Engineer: The target is a bacterial polyketide cyclase: MNDIISANKAIVRDFLETAINQGNFDGAAIHFGPRYVQHNPMIGDGVEGIRKHLSELRRQFPELKAEVKRIAADGDLVVAHVHARRSPADPGLAIVDIFRLEDGKLVEHWEVRQSVPDAAVHGNGMF

The starting binder is an 86-residue miniprotein: GKKKVDLKIVLRFYKDDDGDFIVILGVVINGKLKLYIALPLKEKKYIKKFEELVEKLREAHKNGASEEELEKIIEELKKVYEEAKK

This is the structural model for those sequences.
């Protein structure tokens, strides 16, 4: 149990780092399962859907960075809380990525997003 | 084959919540994934074992090794994986 959970979290960290921060989709693609089901309505289904989406984002925002703030797993799901910034000056987005894994491979993805505001009603930051 | 194979290797180490290292290793030859490892390592000696065999794989490829020759080194990597998994 704990070994599988630890491996699954590392797979998600490696996927996000490789695909987004390094702009190396082919290197990240080792992590995909035989199918990849997408639930973000703005991203095409399958591996080619996420490939196209990330390629377009990288072209538009070559300094795009995804910083994993925390990561948790339960069963076959991994949940990553991510601060995404299009450039160093961008306040960015808080993204929660949810992945389902089968046999150490990414097979399904959901996502929710929230803009990082200029101000909050508290002093704790958004992360 | 007689022509130079396309070889891509991913080798990375991450720390888990307990401070143990996790190896991520992927080997792709001519577009096909030949080895895929994601494993928590209970002993640090396996870090060096994976690194040495991956370097052996890179050097063999640099020297024009065939897919069959590269696959022999991949079998060595699989043996380290099975040992580390225990």
């Amino acid at each position: 149990m704990n070994d599988i959970i630890s491996a699954n979290k590392a797979i998600v960290r490696d996927f996000l780092e490789t695909a987004i921060n390094q702009g190396n989709f082919d290197g990240a693609a080792i992590h995909f399962g035989p199918r990849y089901v997408q639930h973000n309505p703005m991203i095409g289904d399958g591996v080619e859907g996420i490939r196209k989406h990330l390629s377009e984002l990288r072209r538009q925002f070559p300094e795009l960075k995804a910083e994993v703030k925390r990561i948790a797993a339960d069963g076959d799901l991994v949940v990553a809380h991510v601060h995404a910034r299009r450039s160093p000056a961008d306040p960015g987005l808080a993204i929660v990525d949810i992945f389902r894994l089968e046999d150490g491979k990414l097979v399904e993805h959901w996502e929710v997003r929230q803009s990082v505001p200029d101000a909050a009603v508290h002093g704790n930051g958004m992360f | 084959g007689k022509k130079k194979v396309d070889l891509k290797i991913v080798l990375r180490f991450y720390k888990d919540d307990d401070g143990d290292f996790i190896v991520i290793l992927g080997v792709v030859i001519n577009g096909k994934l030949k080895l895929y490892i994601a494993l928590p390592l209970k002993e640090k000696k396996y870090i060096k074992k994976f690194e040495e065999l991956v370097e052996k794989l890179r050097e063999a490829h640099k020297n024009g090794a065939s897919e069959e020759e590269l696959e022999k080194i991949i079998e060595e990597l699989k043996k380290v994986y099975e040992e580390a998994k225990k």

Where do they meet?

Analyst: Three binder strands lie across a mostly helical patch of the target. It includes nonpolar A10, I11 and I30, with charged D3, K9, R13 and D14 nearby and K105 on a strand. All structures and binding effects here are computed, not measured.

Engineer: The first candidate changes I to V at position 37, in the binder's third strand, where isoleucine makes no lasting target contact.

Analyst: The mutation is predicted to be neutral. Valine doesn't engage the target either, so the starting design remains the current lead.

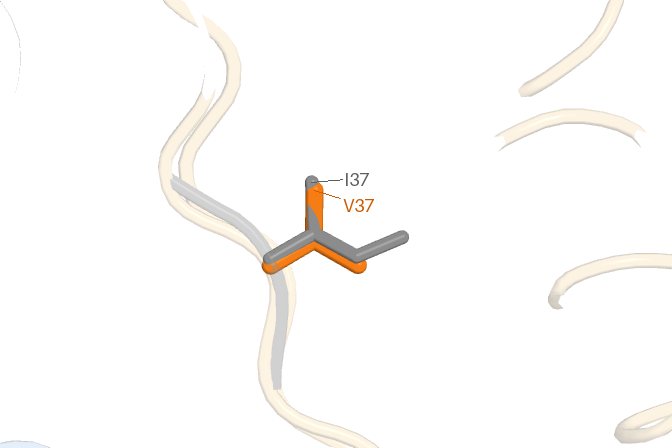
Position 37 changes from I to V with no target residue close enough to draw; close-ups show old side chains in gray, new ones in orange and target residues in blue. In every panel, a dashed line is a polar contact in that particular model; the text follows the consensus of the predictions, so the two can differ.

Engineer: What about K to L at position 8? That first-strand lysine also has no steady partner.

Analyst: This candidate is predicted to bind better and becomes the current lead. Leucine rests against the target's D26, probably adding buried surface that the flexible lysine does not.

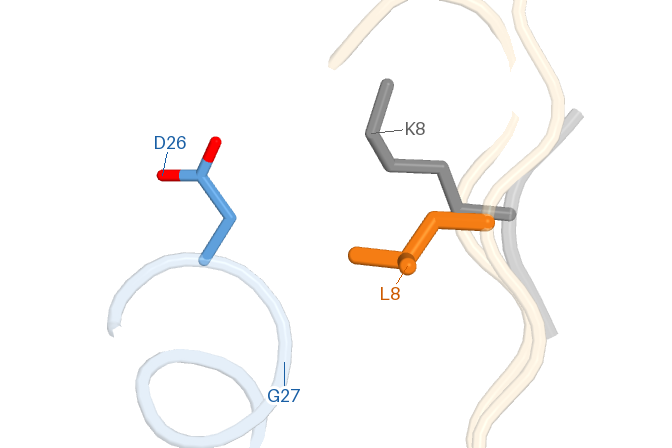
K to L at position 8, beside target D26 and G27.

Engineer: Now take L to M at 8, I to W at 24 and G to F at 26. L8 touches target D26. In the second strand, I24 sits on target A10, I11 and D14, and G26 grazes I30.

Analyst: Predicted binding is far worse, and the model finds no reliable placement. Two new aromatic side chains may overcrowd the interface, though no single mutation can be blamed.

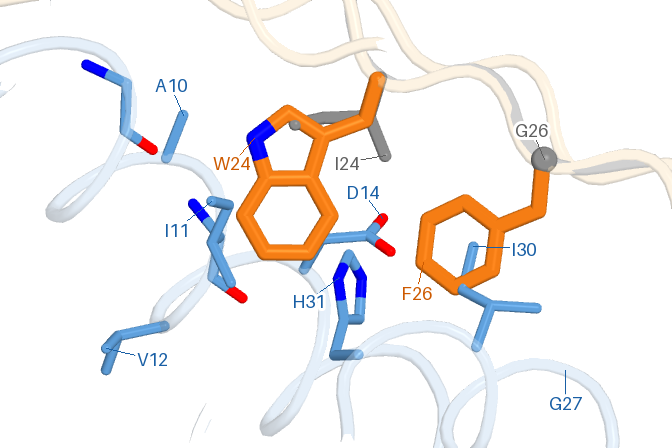
I to W at 24 and G to F at 26, overlaid on the earlier pose near target A10, I11 and I30.

Engineer: And I to V at 22, L to Q at 39 and P to V at 40? I22 meets target S6 and A10, L39 has no regular partner, and P40 touches D3.

Analyst: The combination is predicted to be beneficial and becomes the current lead. V22 adds target A7, V40 keeps D3, and Q39 stays out of contact. The binder's D16 now hydrogen-bonds to S6. A smaller side chain at 22 and a better strand former at 40 may help the sheet settle, but their effects aren't separated.

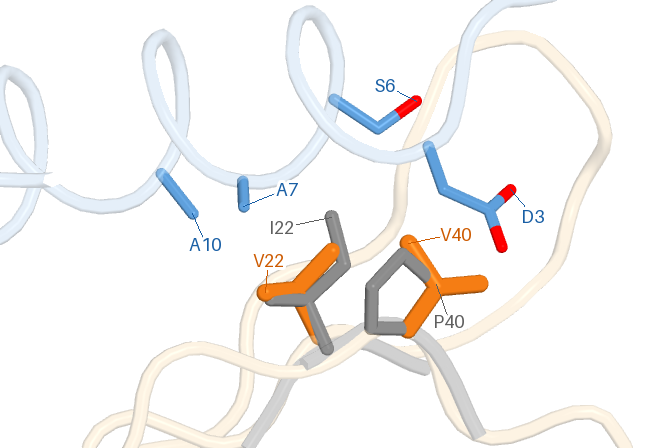
I to V at 22 and P to V at 40, with target D3, S6, A7 and A10.

Engineer: Suppose we change L to K at 8, V to I at 22 and V to P at 40. L8 now covers target D26 and G27, V22 covers S6, A7 and A10, and V40 meets D3.

Analyst: By the model, that is much less likely to bind. K8 forms a salt bridge with D26 and P40 still meets D3, but I22 misses A7. Only Q39 now differs from the start, so it apparently cannot sustain the gains alone.

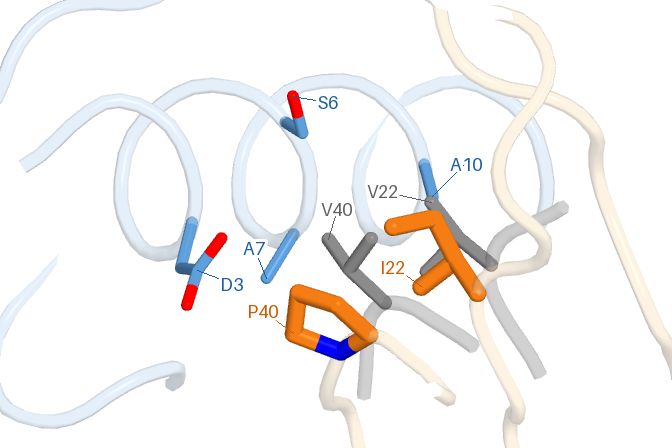
V to I at 22 and V to P at 40, facing target D3, S6, A7 and A10.

Engineer: How about R to I at 12, D to L at 18 and A to L at 38? R12 pairs with target D14, the loop residue D18 touches M1, and A38 lies against I11.

Analyst: The predicted effect is strongly deleterious, with no trustworthy pose. Losing the salt bridge could matter, as could forcing leucine into alanine's space.

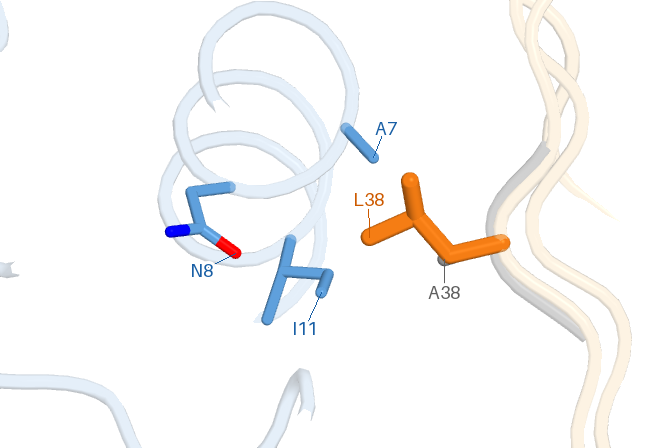
A to L at 38, superimposed on the earlier pose beside target A7, N8 and I11.

Engineer: Consider V to M at 10, Y to P at 36 and K to I at 42. V10 touches target G27 and I30. Y36 lies against I30, H31 and K105, hydrogen-bonding to H31 and the G104 backbone. K42, in a loop, pairs with D3.

Analyst: This candidate is predicted to bind far worse and has no dependable pose. Proline cannot supply tyrosine's hydrogen bonds and may distort the third strand, though the other mutations could contribute.

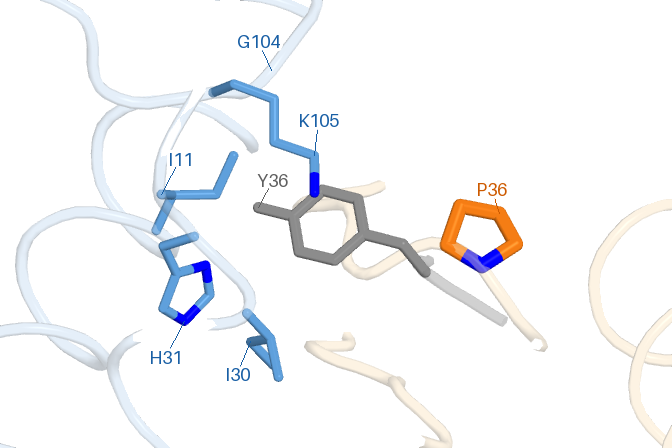
Y to P at 36, placed on the earlier pose near target I30, H31, G104 and K105.

Engineer: What does V to I at position 40 do alone? The valine touches target D3.

Analyst: It makes binding less likely, by the model. Isoleucine reaches S6 as well as D3, and the binder's R12 gains a hydrogen bond to Q22. Those contacts don't explain the decline; perhaps the extra bulk shifts the fit.

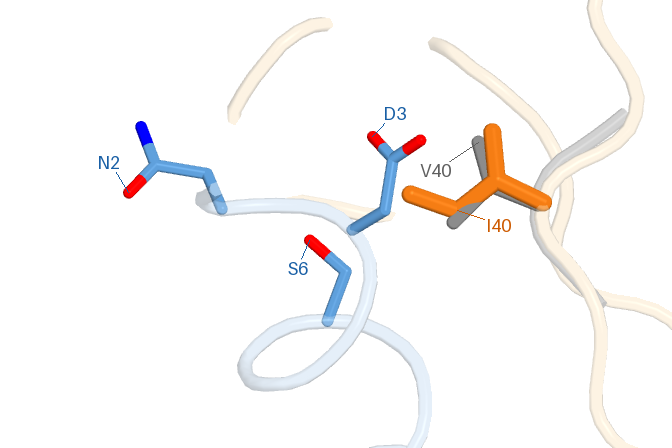
V to I at 40, with target N2, D3 and S6.

Engineer: And I to R at position 24, where isoleucine covers target A10, I11 and D14?

Analyst: Binding is predicted to be much worse, and the placement becomes uncertain. Although acidic D14 is close, burying a long, charged side chain against A10 and I11 is probably too costly.

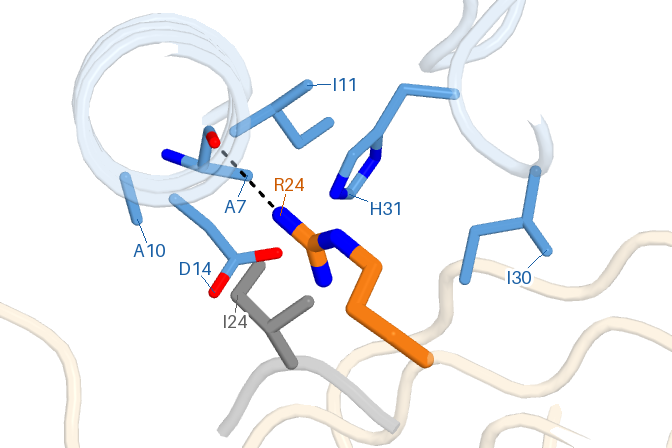
I to R at 24, among target A10, I11, D14 and H31.

Engineer: Take Y to D at 14, I to L at 24 and L to S at 33. Y14 lies along target A10, R13 and D14, hydrogen-bonding to D14. I24 covers A10, I11 and D14, and L33 touches I30.

Analyst: The set is predicted to be deleterious. The new aspartate touches A10 and pairs with R13 but loses target D14. L24 keeps isoleucine's partners, while S33 leaves I30. The salt bridge seemingly cannot repay the lost packing.

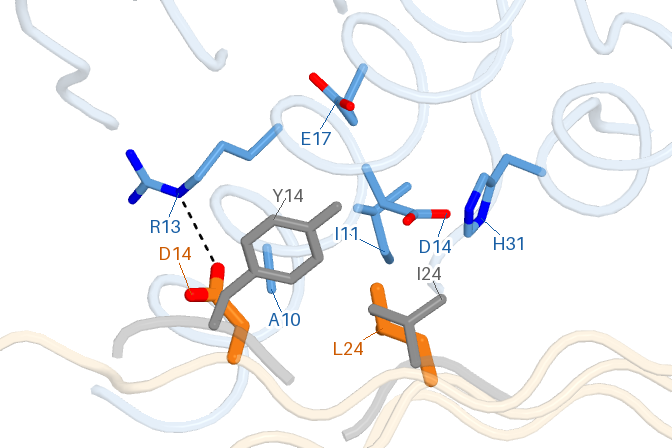
I to L at 24 and Y to D at 14, near target A10, I11, R13 and D14.

Engineer: What of D to L at 17, L to A at 33 and V to K at 40? The loop residue D17 pairs with target K9, L33 meets I30, and V40 meets D3.

Analyst: The model makes this far less likely to bind. L17 only brushes K9, and A33 falls short of I30. K40 touches D3, but the binder's K42 loses its salt bridge there. Weaker charge pairing and less nonpolar cover may both count.

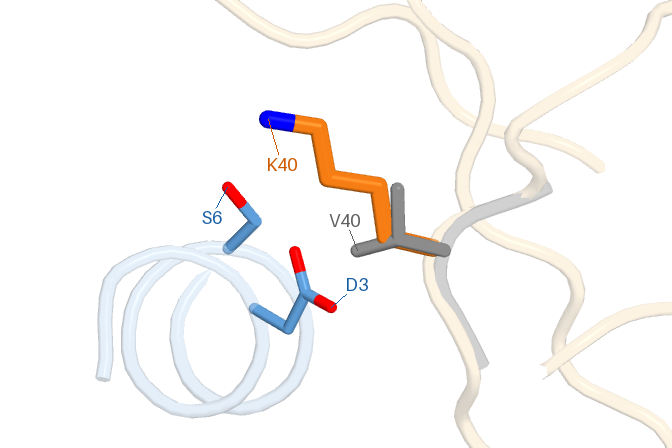
V to K at 40, beside target D3 and S6.

Engineer: How does K to R at position 42 fare? The lysine forms a salt bridge with target D3.

Analyst: Predicted binding is essentially unchanged. Arginine makes the same bridge, so either positive group seems to serve. The current lead keeps lysine.

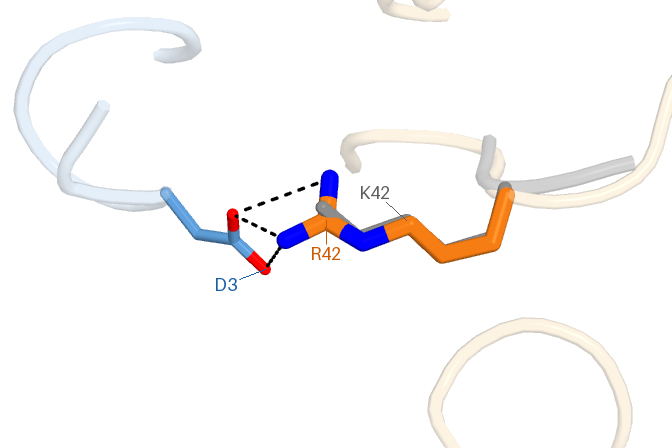
K to R at 42, with target D3.

Engineer: Now L to I at 8, R to P at 12 and D to E at 16, all in the first strand. L8 covers target D26 and G27, R12 pairs with D14, and D16 hydrogen-bonds to S6.

Analyst: Together they are predicted to be highly deleterious. I8 loses contact, P12 hardly reaches D14, and E16 touches S6 without the hydrogen bond. The binder's D17 also loses its bridge to K9, so proline may be disturbing the whole strand.

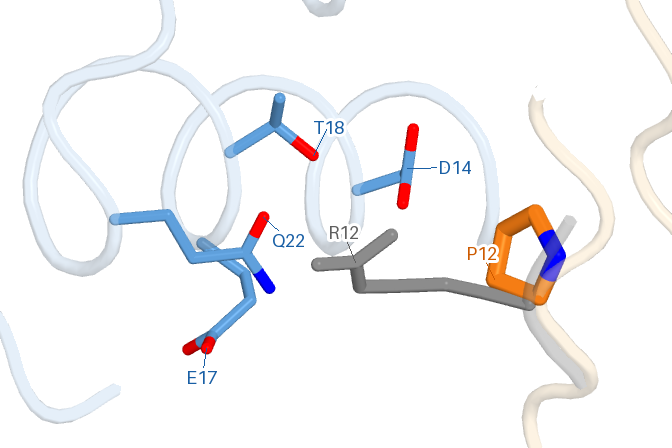
R to P at 12, near target D14, E17, T18 and Q22.

Engineer: What about V to H at position 10, where valine touches target G27 and I30?

Analyst: This candidate is more likely to bind, by the model, and becomes the current lead. Histidine keeps I30, reaches T18 and hydrogen-bonds to D14. The binder's R12 trades its D14 salt bridge for a hydrogen bond to Q22, and I24 gains H31. A ring that both packs and hydrogen-bonds probably suits this partly polar spot.

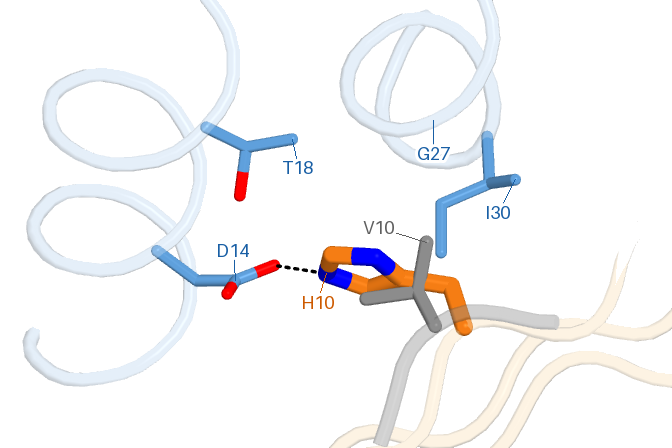
V to H at 10, with target D14, T18, G27 and I30.

Engineer: And Y to V at position 36? Tyrosine spans target I30, H31 and K105, with hydrogen bonds to H31 and the G104 backbone.

Analyst: It is predicted to bind worse. Valine only skims I30 and K105 and makes neither hydrogen bond. It suits a strand, so the likely problem is losing tyrosine's reach and hydroxyl.

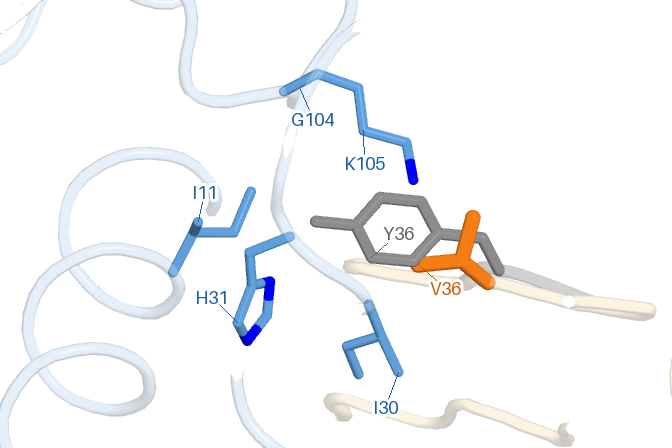
Y to V at 36, near target I30, H31, G104 and K105.

Engineer: Suppose Y goes to G at 14, Y to Q at 36 and K to G at 42. Y14 lies on target A10, R13 and D14, Y36 spans I30, H31, G104 and K105, and K42 pairs with D3.

Analyst: Predicted binding is much worse. Neither glycine holds the target, and Q36 has only glancing contacts. The binder's V22 also loses S6 and A7, and I24 loses I11, suggesting that the sheet loosens more widely.

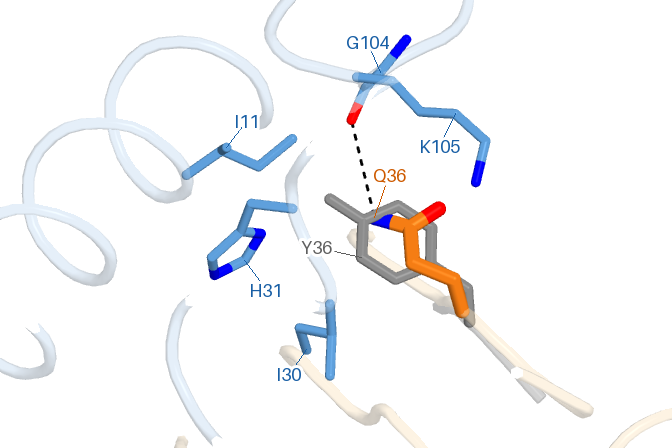
Y to Q at 36, beside target I30, H31, G104 and K105.

Engineer: What happens with K to Y at position 42, the lysine paired with target D3?

Analyst: That is predicted to be neutral, so lysine stays. Tyrosine rests against D3 and hydrogen-bonds to it, suggesting that an uncharged donor can replace the salt bridge.

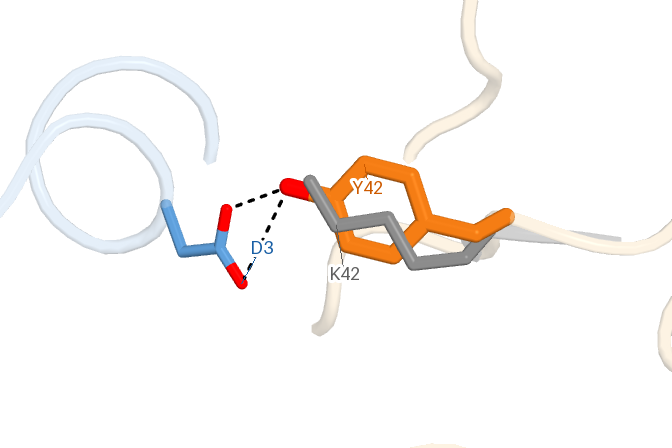
K to Y at 42, with target D3.

Engineer: Which design comes out best overall?

Analyst: The current lead, carrying L8, H10, V22, Q39 and V40. It is predicted to bind far better than the start, with a confidently modelled interface: GKKKVDLLIHLRFYKDDDGDFVVILGVVINGKLKLYIAQVLKEKKYIKKFEELVEKLREAHKNGASEEELEKIIEELKKVYEEAKK

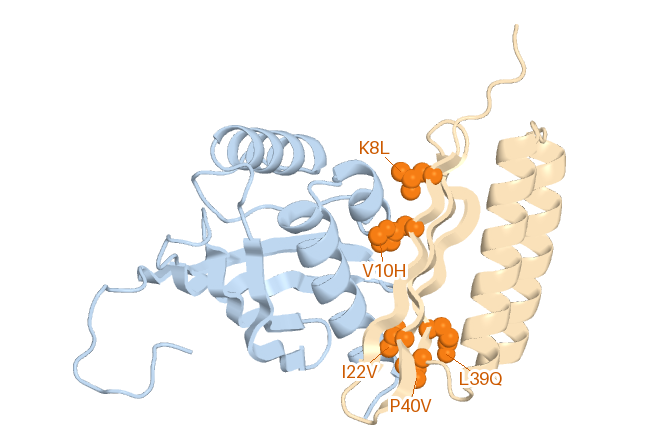
The final complex, with the target pale blue, the binder pale orange and side chains that differ from the start as orange spheres.

Engineer: So what does this target want from a binder?

Analyst: The predictions favor compact, nonpolar side chains over its helices: V22 and I24 across target A10 and its neighbors, L8 against D26 and G27, and valine rather than isoleucine at 40. Rings that also hydrogen-bond suit the mixed surfaces, with H10 at target D14 and Y36 at H31 and G104. Position 42 accepts lysine, arginine or tyrosine opposite D3.

The predictions also favor keeping the binder's R12, Y14, D16, D17, L33 and A38, though that evidence comes only from combined mutations. They argue against arginine at 24 and shrinking Y36 and, less directly, against prolines in the contacting strands or bulky replacements at 24, 26 and 38.